# Nanobody recognition of a Novosphingobium magnesium transporter

The target was a magnesium transporter from an unclassified Novosphingobium, possibly a single domain of it: MTLEEANQTLRSGDGDIRPIIDWLHDEDATVLLPLLLDAETRTSVLYILSELPARRIPAPLRAAIREMMPGLDGPERLWAEEVLSDFCE

The starting nanobody, numbered sequentially along its chain, was: QVQLVESGGGLVQAGGSLRLSCAASGAIYSIVSMTWFRQAPGKEREFVAAVSLVRGTTTYLPSVKGRFTISRDNAKNTVYLQMSSLKPEDTAVYYCGGSSTLDATDPSEIDYWGQGTQVTVSS

This is the structural model for those sequences.
């Protein structure tokens, strides 16, 4: 799978996100940074990251999530909190 | 859009067990909790059990606590209700609900509903 294929799946709103999670078992999740920074795909990216083991979440993504946290609410904030909690525990 | 599909309902004798399933599909990242409700004839829809999709914490109606167990399978986006020691008063249509808020125990907090599955407990 490529970043562009993942981007198209997440923007469609009805695509299966399981293949993206499976892809990230063999890929550096840092490739998702552009999609994390995009408000249209951010919530789905945060959900995907919450499904990965904590050691699979690279430092650049953790830093970006911490920086954006004050502006997050609803499900987006809850998924972001779940991603970050895995590192503090 | 999130779609919820219930299964596993049926007829069971008192004291028996039954497992309900609720499979979520679509924009599942938009919900953070899934909740079971039930509605007996002539009664209001009643909260039964809820689970957080974020951390897995659970909440139960007191009368089912110890008999019913809600659980989740994040890999399949499926929530289960394991019902044991069933009583005739558990007879109802069971509904699965998905919500963008945690601890959604009131029907007004549910954003997506399943079609319901009938559970009938005979004496």
């Amino acid at each position: 799978m490529t970043l562009e294929e993942a981007n198209q799946t997440l923007r469609s709103g009805d695509g299966d996100i399981r293949p993206i999670i499976d892809w990230l078992h063999d890929e550096d999740a840092t490739v998702l940074l552009p999609l994390l920074l995009d408000a249209e795909t951010r919530t789905s990216v945060l959900y995907i990251l919450s499904e990965l083991p904590a050691r699979r979440i690279p430092a650049p993504l953790r830093a970006a999530i911490r920086e954006m946290m004050p502006g997050l609410d609803g499900p987006e904030r809850l998924w972001a909190e779940e991603v970050l909690s895995d590192f503090c525990e | 859009q999130v779609q919820l599909v219930e299964s596993g309902g049926g007829l069971v004798q008192a004291g028996g067990s039954l497992r309900l399933s609720c499979a979520a599909s679509g924009a599942i990242y938009s919900i953070v909790s899934m909740t079971w409700f039930r509605q007996a004839p002539g009664k209001e829809r009643e909260f039964v059990a809820a689970v957080s999709l974020v951390r897995g914490t659970t909440t139960y109606l007191p009368s089912v606590k110890g008999r019913f167990t809600i659980s989740r399978d994040n890999a399949k986006n499926t929530v289960y209700l394991q019902m044991s020691s069933l009583k005739p008063e558990d007879t109802a249509v069971y509904y699965c609900g998905g919500s963008s808020t945690l601890d959604a125990t009131d029907p007004s907090e549910i954003d997506y509903w399943g079609q319901g599955t009938q559970v009938t407990v005979s004496s």

All structures and effects on binding were computed, and none was measured.

## 1. Positions 53 and 102

The first variant changed L to F at position 53 in CDR2 and L to G at position 102 in CDR3, and was predicted to bind more weakly than the start. Binder L53 had grazed target W79, while binder L102 had rested against target L78. Glycine would forfeit that hydrophobic contact, but the variant could not be placed reliably, and neither edit could be singled out.

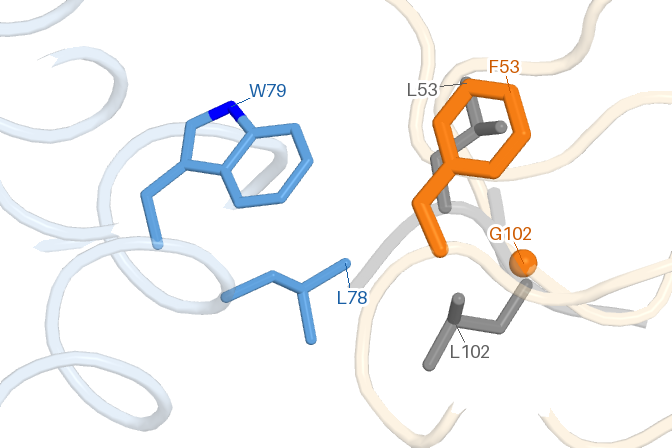
L to F at position 53 and L to G at position 102, with old side chains in gray, new ones in orange, and target L78 and W79 in blue. Here and below, any dashes link polar atoms that lie close in one sampled model; the discussion ignores those that don't recur across predictions.

## 2. Position 27

Changing A to Y at position 27 in CDR1 was predicted to impair binding. The alanine had lain at the edge of contact with G13 in a target loop. Tyrosine may have fitted poorly so near the backbone, although no dependable structure emerged to show this.

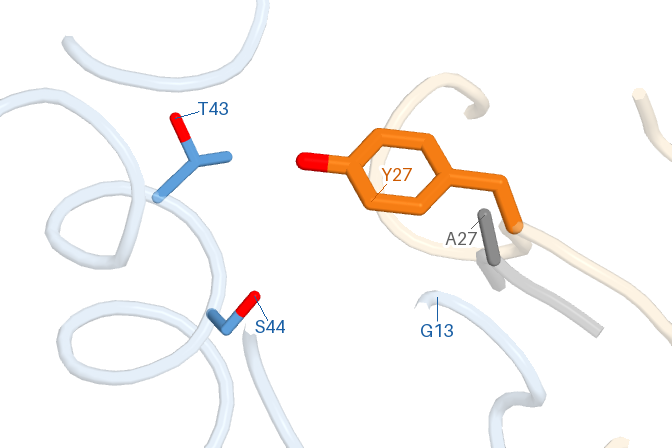
A to Y at position 27, with target G13, T43 and S44.

## 3. Positions 53 and 54

For L to Y at position 53 with V to Y at position 54, the predicted effect was negative. Binder V54 had sat against target W79 and E82, with binder L53 just reaching the same tryptophan. Adjacent aromatic rings may have crowded this helical surface, but their placement was uncertain. The start remained the running best.

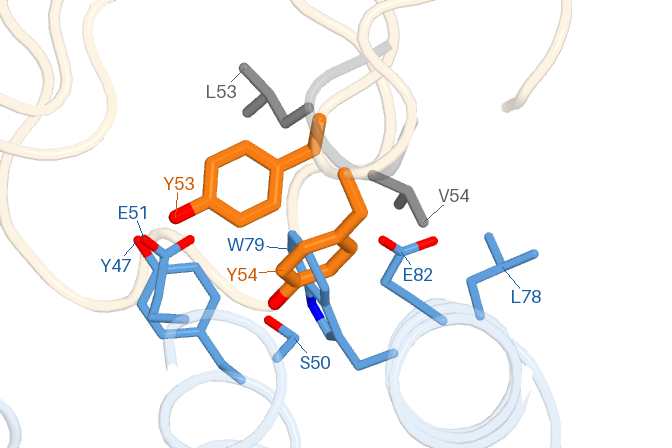
L to Y at position 53 and V to Y at position 54, laid onto the earlier pose, with target Y47, W79 and E82.

## 4. Position 29

The edit of Y to W at position 29 in CDR1 was predicted to improve binding. The tyrosine had nestled against target T43, S44 and Y47, with a backbone hydrogen bond to target W79. Tryptophan kept these interactions and also reached target L10, G13 and I17, while the backbones of binder A27 and target G13 formed a hydrogen bond.

The larger indole ring probably covered nonpolar surface beyond the reach of tyrosine. This variant became the running best.

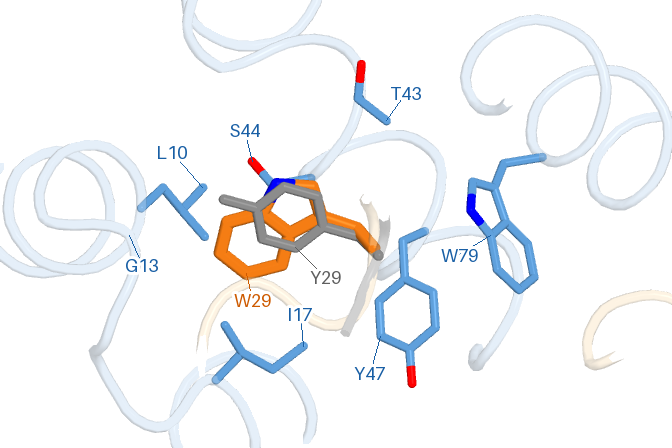
Y to W at position 29, with target L10, G13, I17, T43, S44, Y47 and W79.

## 5. Positions 30 and 102

A variant with S to L at position 30 in CDR1 and L to K at position 102 was predicted to bind more tightly. Binder L30 only brushed target P75, as serine had, and binder K102 lay against target L78, as leucine had. The hydrocarbon stem of lysine can stand in for an aliphatic side chain, but these unchanged contacts did not explain the gain. Both edits were carried forward.

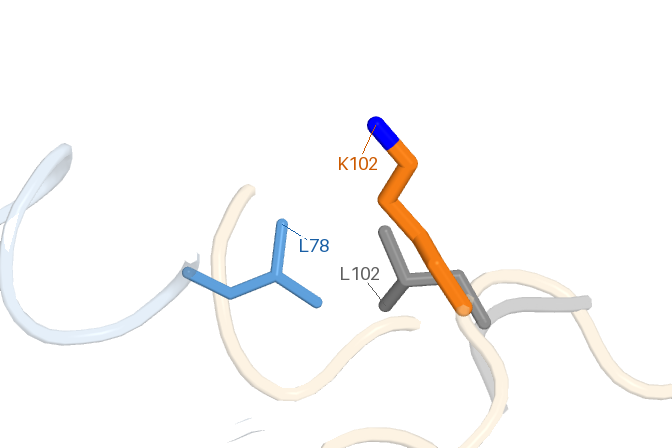
L to K at position 102, with target L78.

## 6. Positions 26 and 31

Together, G to S at position 26 and I to F at position 31 were predicted to impair binding severely. Both CDR1 residues had made only glancing contacts, G26 with target G13, D14 and G15, and I31 with target W79. No reliable complex was obtained. The binder loop may have needed the flexibility of glycine or the shape of isoleucine.

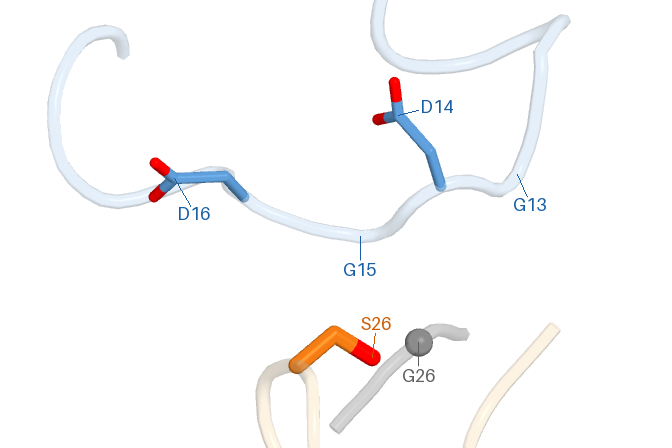
G to S at position 26, laid onto the earlier pose, with target G13, D14, G15 and D16.

## 7. Positions 31 and 32

The predicted effect of I to L at position 31 with V to L at position 32 was strongly negative. Binder V32 had fitted against target P75, L78 and W79, while binder I31 skirted that tryptophan. Both edits preserved hydrophobicity but removed branching next to the backbone. Shape therefore seemed to matter at one or both sites, though the variant's binding geometry was unresolved.

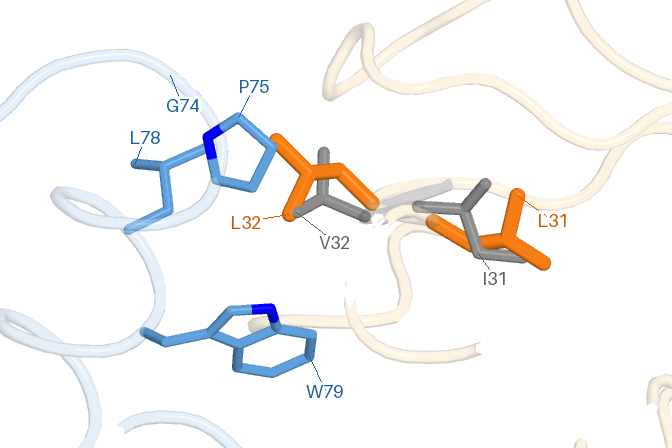
I to L at position 31 and V to L at position 32, with target P75, L78 and W79.

## 8. Positions 53 and 100

With L to D at position 53 and S to G at position 100 in CDR3, the nanobody was predicted to bind more weakly. Aspartate engaged target W79 more closely than leucine had. However, where serine had leaned on target P75, glycine merely skimmed P75 and L78. Binder V54 also lost target E82, and binder K102 lost target L78. Looser CDR3 packing or an added negative charge near an acidic helix could have been responsible.

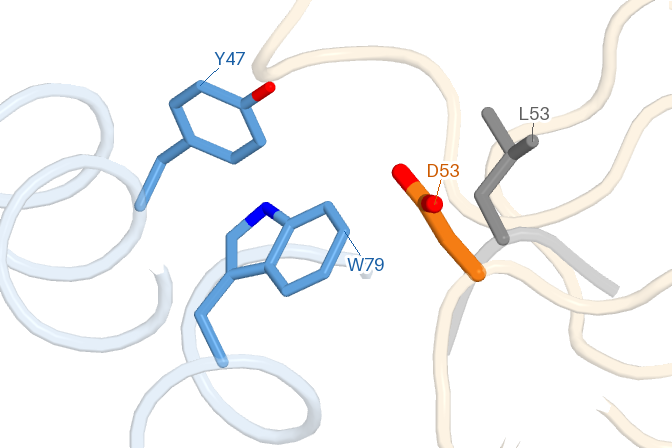
L to D at position 53, with target Y47 and W79.

## 9. Positions 29 and 30

Reverting W to Y at position 29 while changing L to G at position 30 was predicted to impair binding greatly. In the running best, W29 contacted target I17, T43, S44 and Y47, whereas L30 scarcely met target P75. The variant had no trustworthy placement. The loss agreed with the earlier advantage of tryptophan, although glycine may also have loosened CDR1.

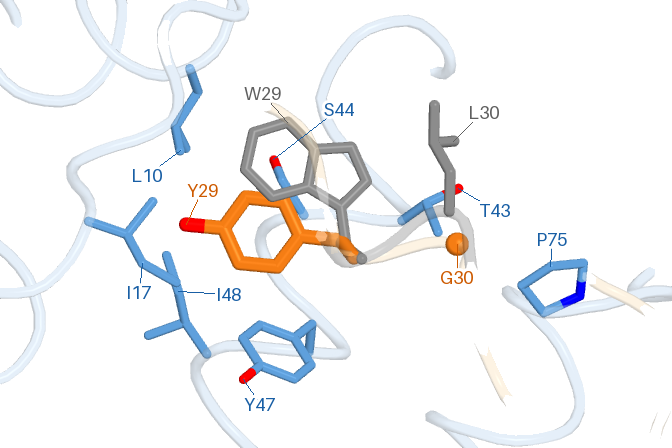
W to Y at position 29 and L to G at position 30, laid onto the earlier pose, with target I17, T43, S44, Y47 and P75.

## 10. Positions 28 and 54

The variant combining I to W at position 28 in CDR1 with V to R at position 54 was predicted to bind far more weakly. Binder W28 kept the isoleucine's contact with target Y47 and added W79, while position 54 exchanged target W79 and E82 for L78.

The whole nanobody shifted. Its Q1 reached target G13, and its W29 gained a hydrogen bond to target S44 and packing against target W79. Meanwhile, binder V32 left target L78 and W79, and binder S100 left target P75. The new contacts apparently did not repay the disruption of this hydrophobic patch.

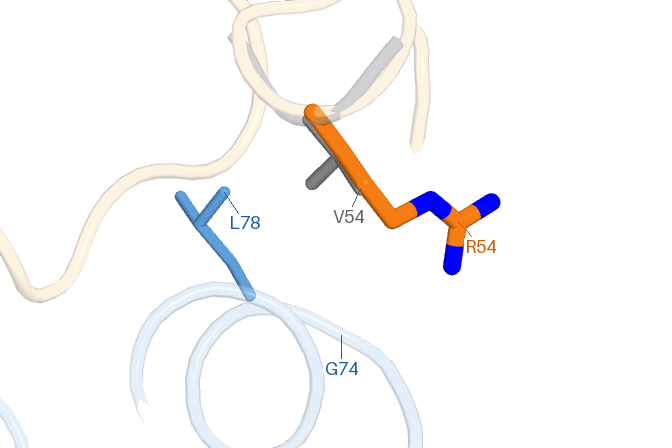
V to R at position 54, with the old binder laid onto the new pose, and target G74 and L78.

## 11. Positions 32 and 54

Pairing V to W at position 32 with V to A at position 54 had a large negative predicted effect. Between them, the valines had covered target P75, L78, W79 and E82. Tryptophan may have been too bulky, or alanine too short, but without a credible model of the complex the cause stayed open.

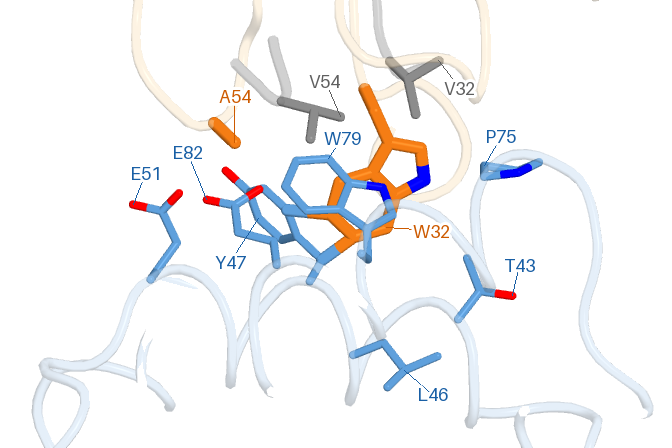
V to W at position 32 and V to A at position 54, with target Y47, P75, W79 and E82.

## 12. Position 54

Changing V to I at position 54 left predicted binding essentially unchanged. Isoleucine retained target W79 and E82 and extended to L78, while binder K102 lost its contact with that leucine. The extra carbon seemed to redistribute packing without improving it, and the edit was not kept.

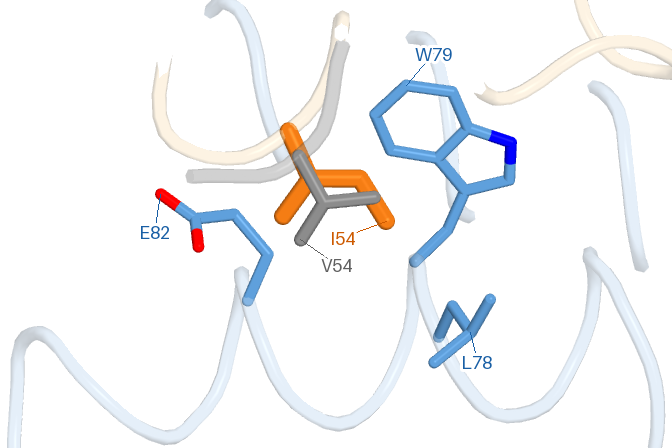
V to I at position 54, with target L78, W79 and E82.

## 13. Positions 27 and 53

The combination of A to H at position 27 and L to K at position 53 was predicted to improve binding. Both original residues had made only marginal contacts. Histidine now settled against target G13 and hydrogen-bonded to the backbone of target S12, while lysine lay against target W79. In the binder framework, N74 gained a hydrogen bond to target E51, although binder V54 lost target W79 and binder K102 lost target L78.

A compact polar ring suits exposed loop backbone, and a long cationic chain suits an aromatic ring with acidic neighbours. Either edit could have supplied the gain, and both entered the running best.

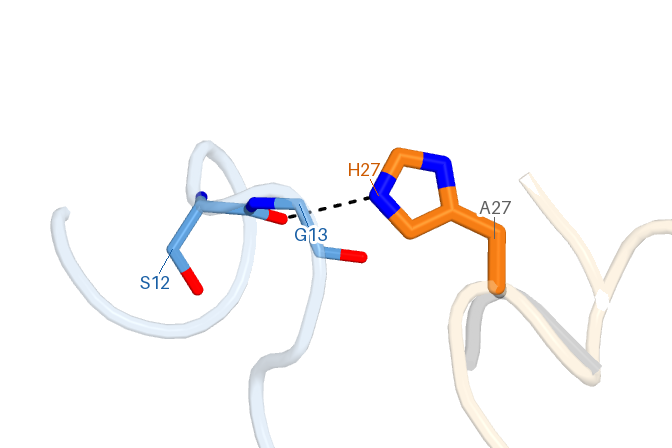
A to H at position 27, with target S12 and G13.

## 14. Positions 31 and 55

A variant carrying I to L at position 31 and R to Y at position 55 in CDR2 was predicted to bind much more weakly. Binder I31 had lightly touched target W79. Binder R55, salt-bridged to target E82 at the start, by now only grazed E82 and S85. The new arrangement could not be established, but altered CDR1 shape and lost positive charge were both plausible costs.

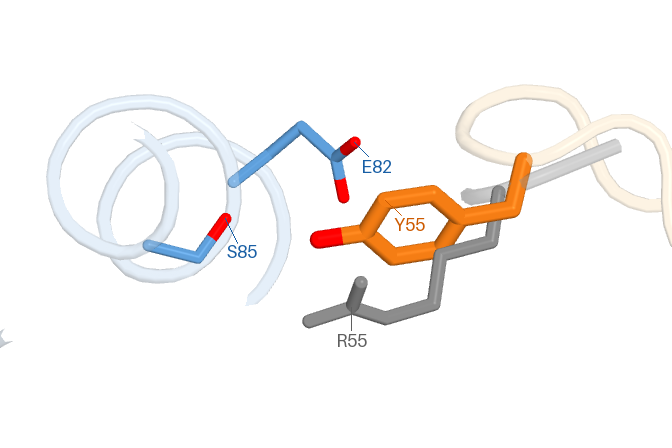
R to Y at position 55, laid onto the earlier pose, with target E82 and S85.

## 15. Position 55

On its own, R to S at position 55 was predicted to impair binding sharply. Arginine had been at the fringe of target E82 and S85, and serine made no lasting contact. Binder V54 regained target W79, but binder I28 lost target I17, and framework R72 lost a salt bridge to target E51. Despite its slight direct contact, arginine may have steadied the complex through longer-range attraction to the acidic surface.

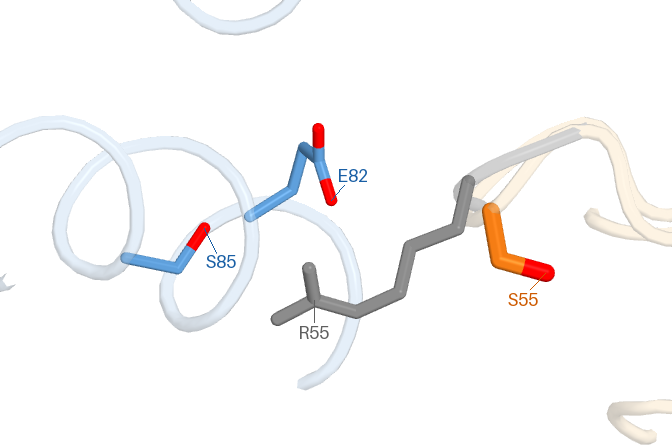
R to S at position 55, with target E82 and S85.

## 16. Positions 53 and 100

For K to R at position 53 with S to E at position 100, the predicted effect was strongly negative. Arginine kept target W79 and added packing and a hydrogen bond with target Y47, while glutamate stayed against target P75, as serine had. The salt bridge between binder R72 and target E51 disappeared. That loss, or a carboxylate beside a nonpolar patch, may have outweighed the added contacts.

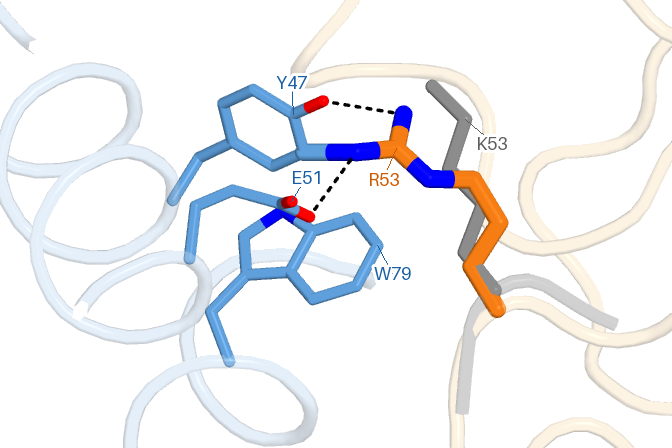
K to R at position 53, with target Y47, E51 and W79.

## The final design and the target's preferences

The best design overall was variant 13: QVQLVESGGGLVQAGGSLRLSCAASGHIWLIVSMTWFRQAPGKEREFVAAVSKVRGTTTYLPSVKGRFTISRDNAKNTVYLQMSSLKPEDTAVYYCGGSSTKDATDPSEIDYWGQGTQVTVSS

It carried A to H at position 27, Y to W at position 29, S to L at position 30, L to K at position 53 and L to K at position 102. It was predicted to bind far more tightly than the start, with moderate confidence in the modelled interface.

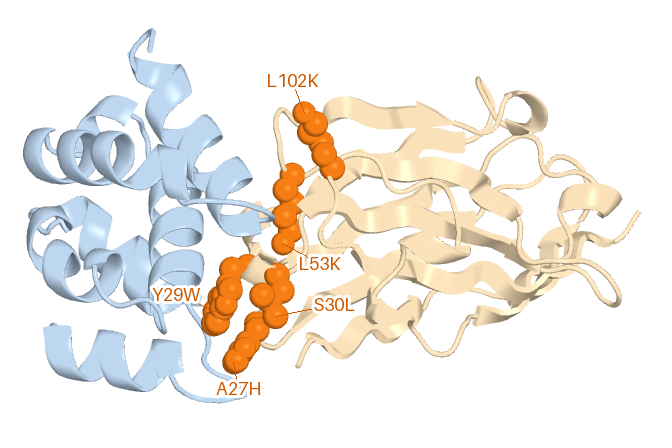
The final complex, with the target in pale blue, the binder in pale orange, and side chains that differ from the start as orange spheres.

The predictions favored an interface built around binder CDR1. Tryptophan at position 29, against target I17, T43, S44 and Y47, was the only improvement isolated by a single edit. It was flanked by branched aliphatic residues, I28 on target I17 and Y47, and V32 on target P75, L78 and W79. Valine and isoleucine served about equally at binder position 54.

Around this core, the favored binder residues were polar or positive: H27 at the target's S12 and G13 loop, K53 on target W79, a small S100 on target P75, and R55 near target E82. Framework R72 and N74 engaged target E51, though neither was varied.

The predictions disfavored tyrosine at binder position 27 and the loss of R55. On the less certain evidence of paired edits, they also argued against disturbing G26 or I31, enlarging I28 or V32, placing aromatic rings at positions 53 and 54, and introducing acidic side chains at position 53 or 100.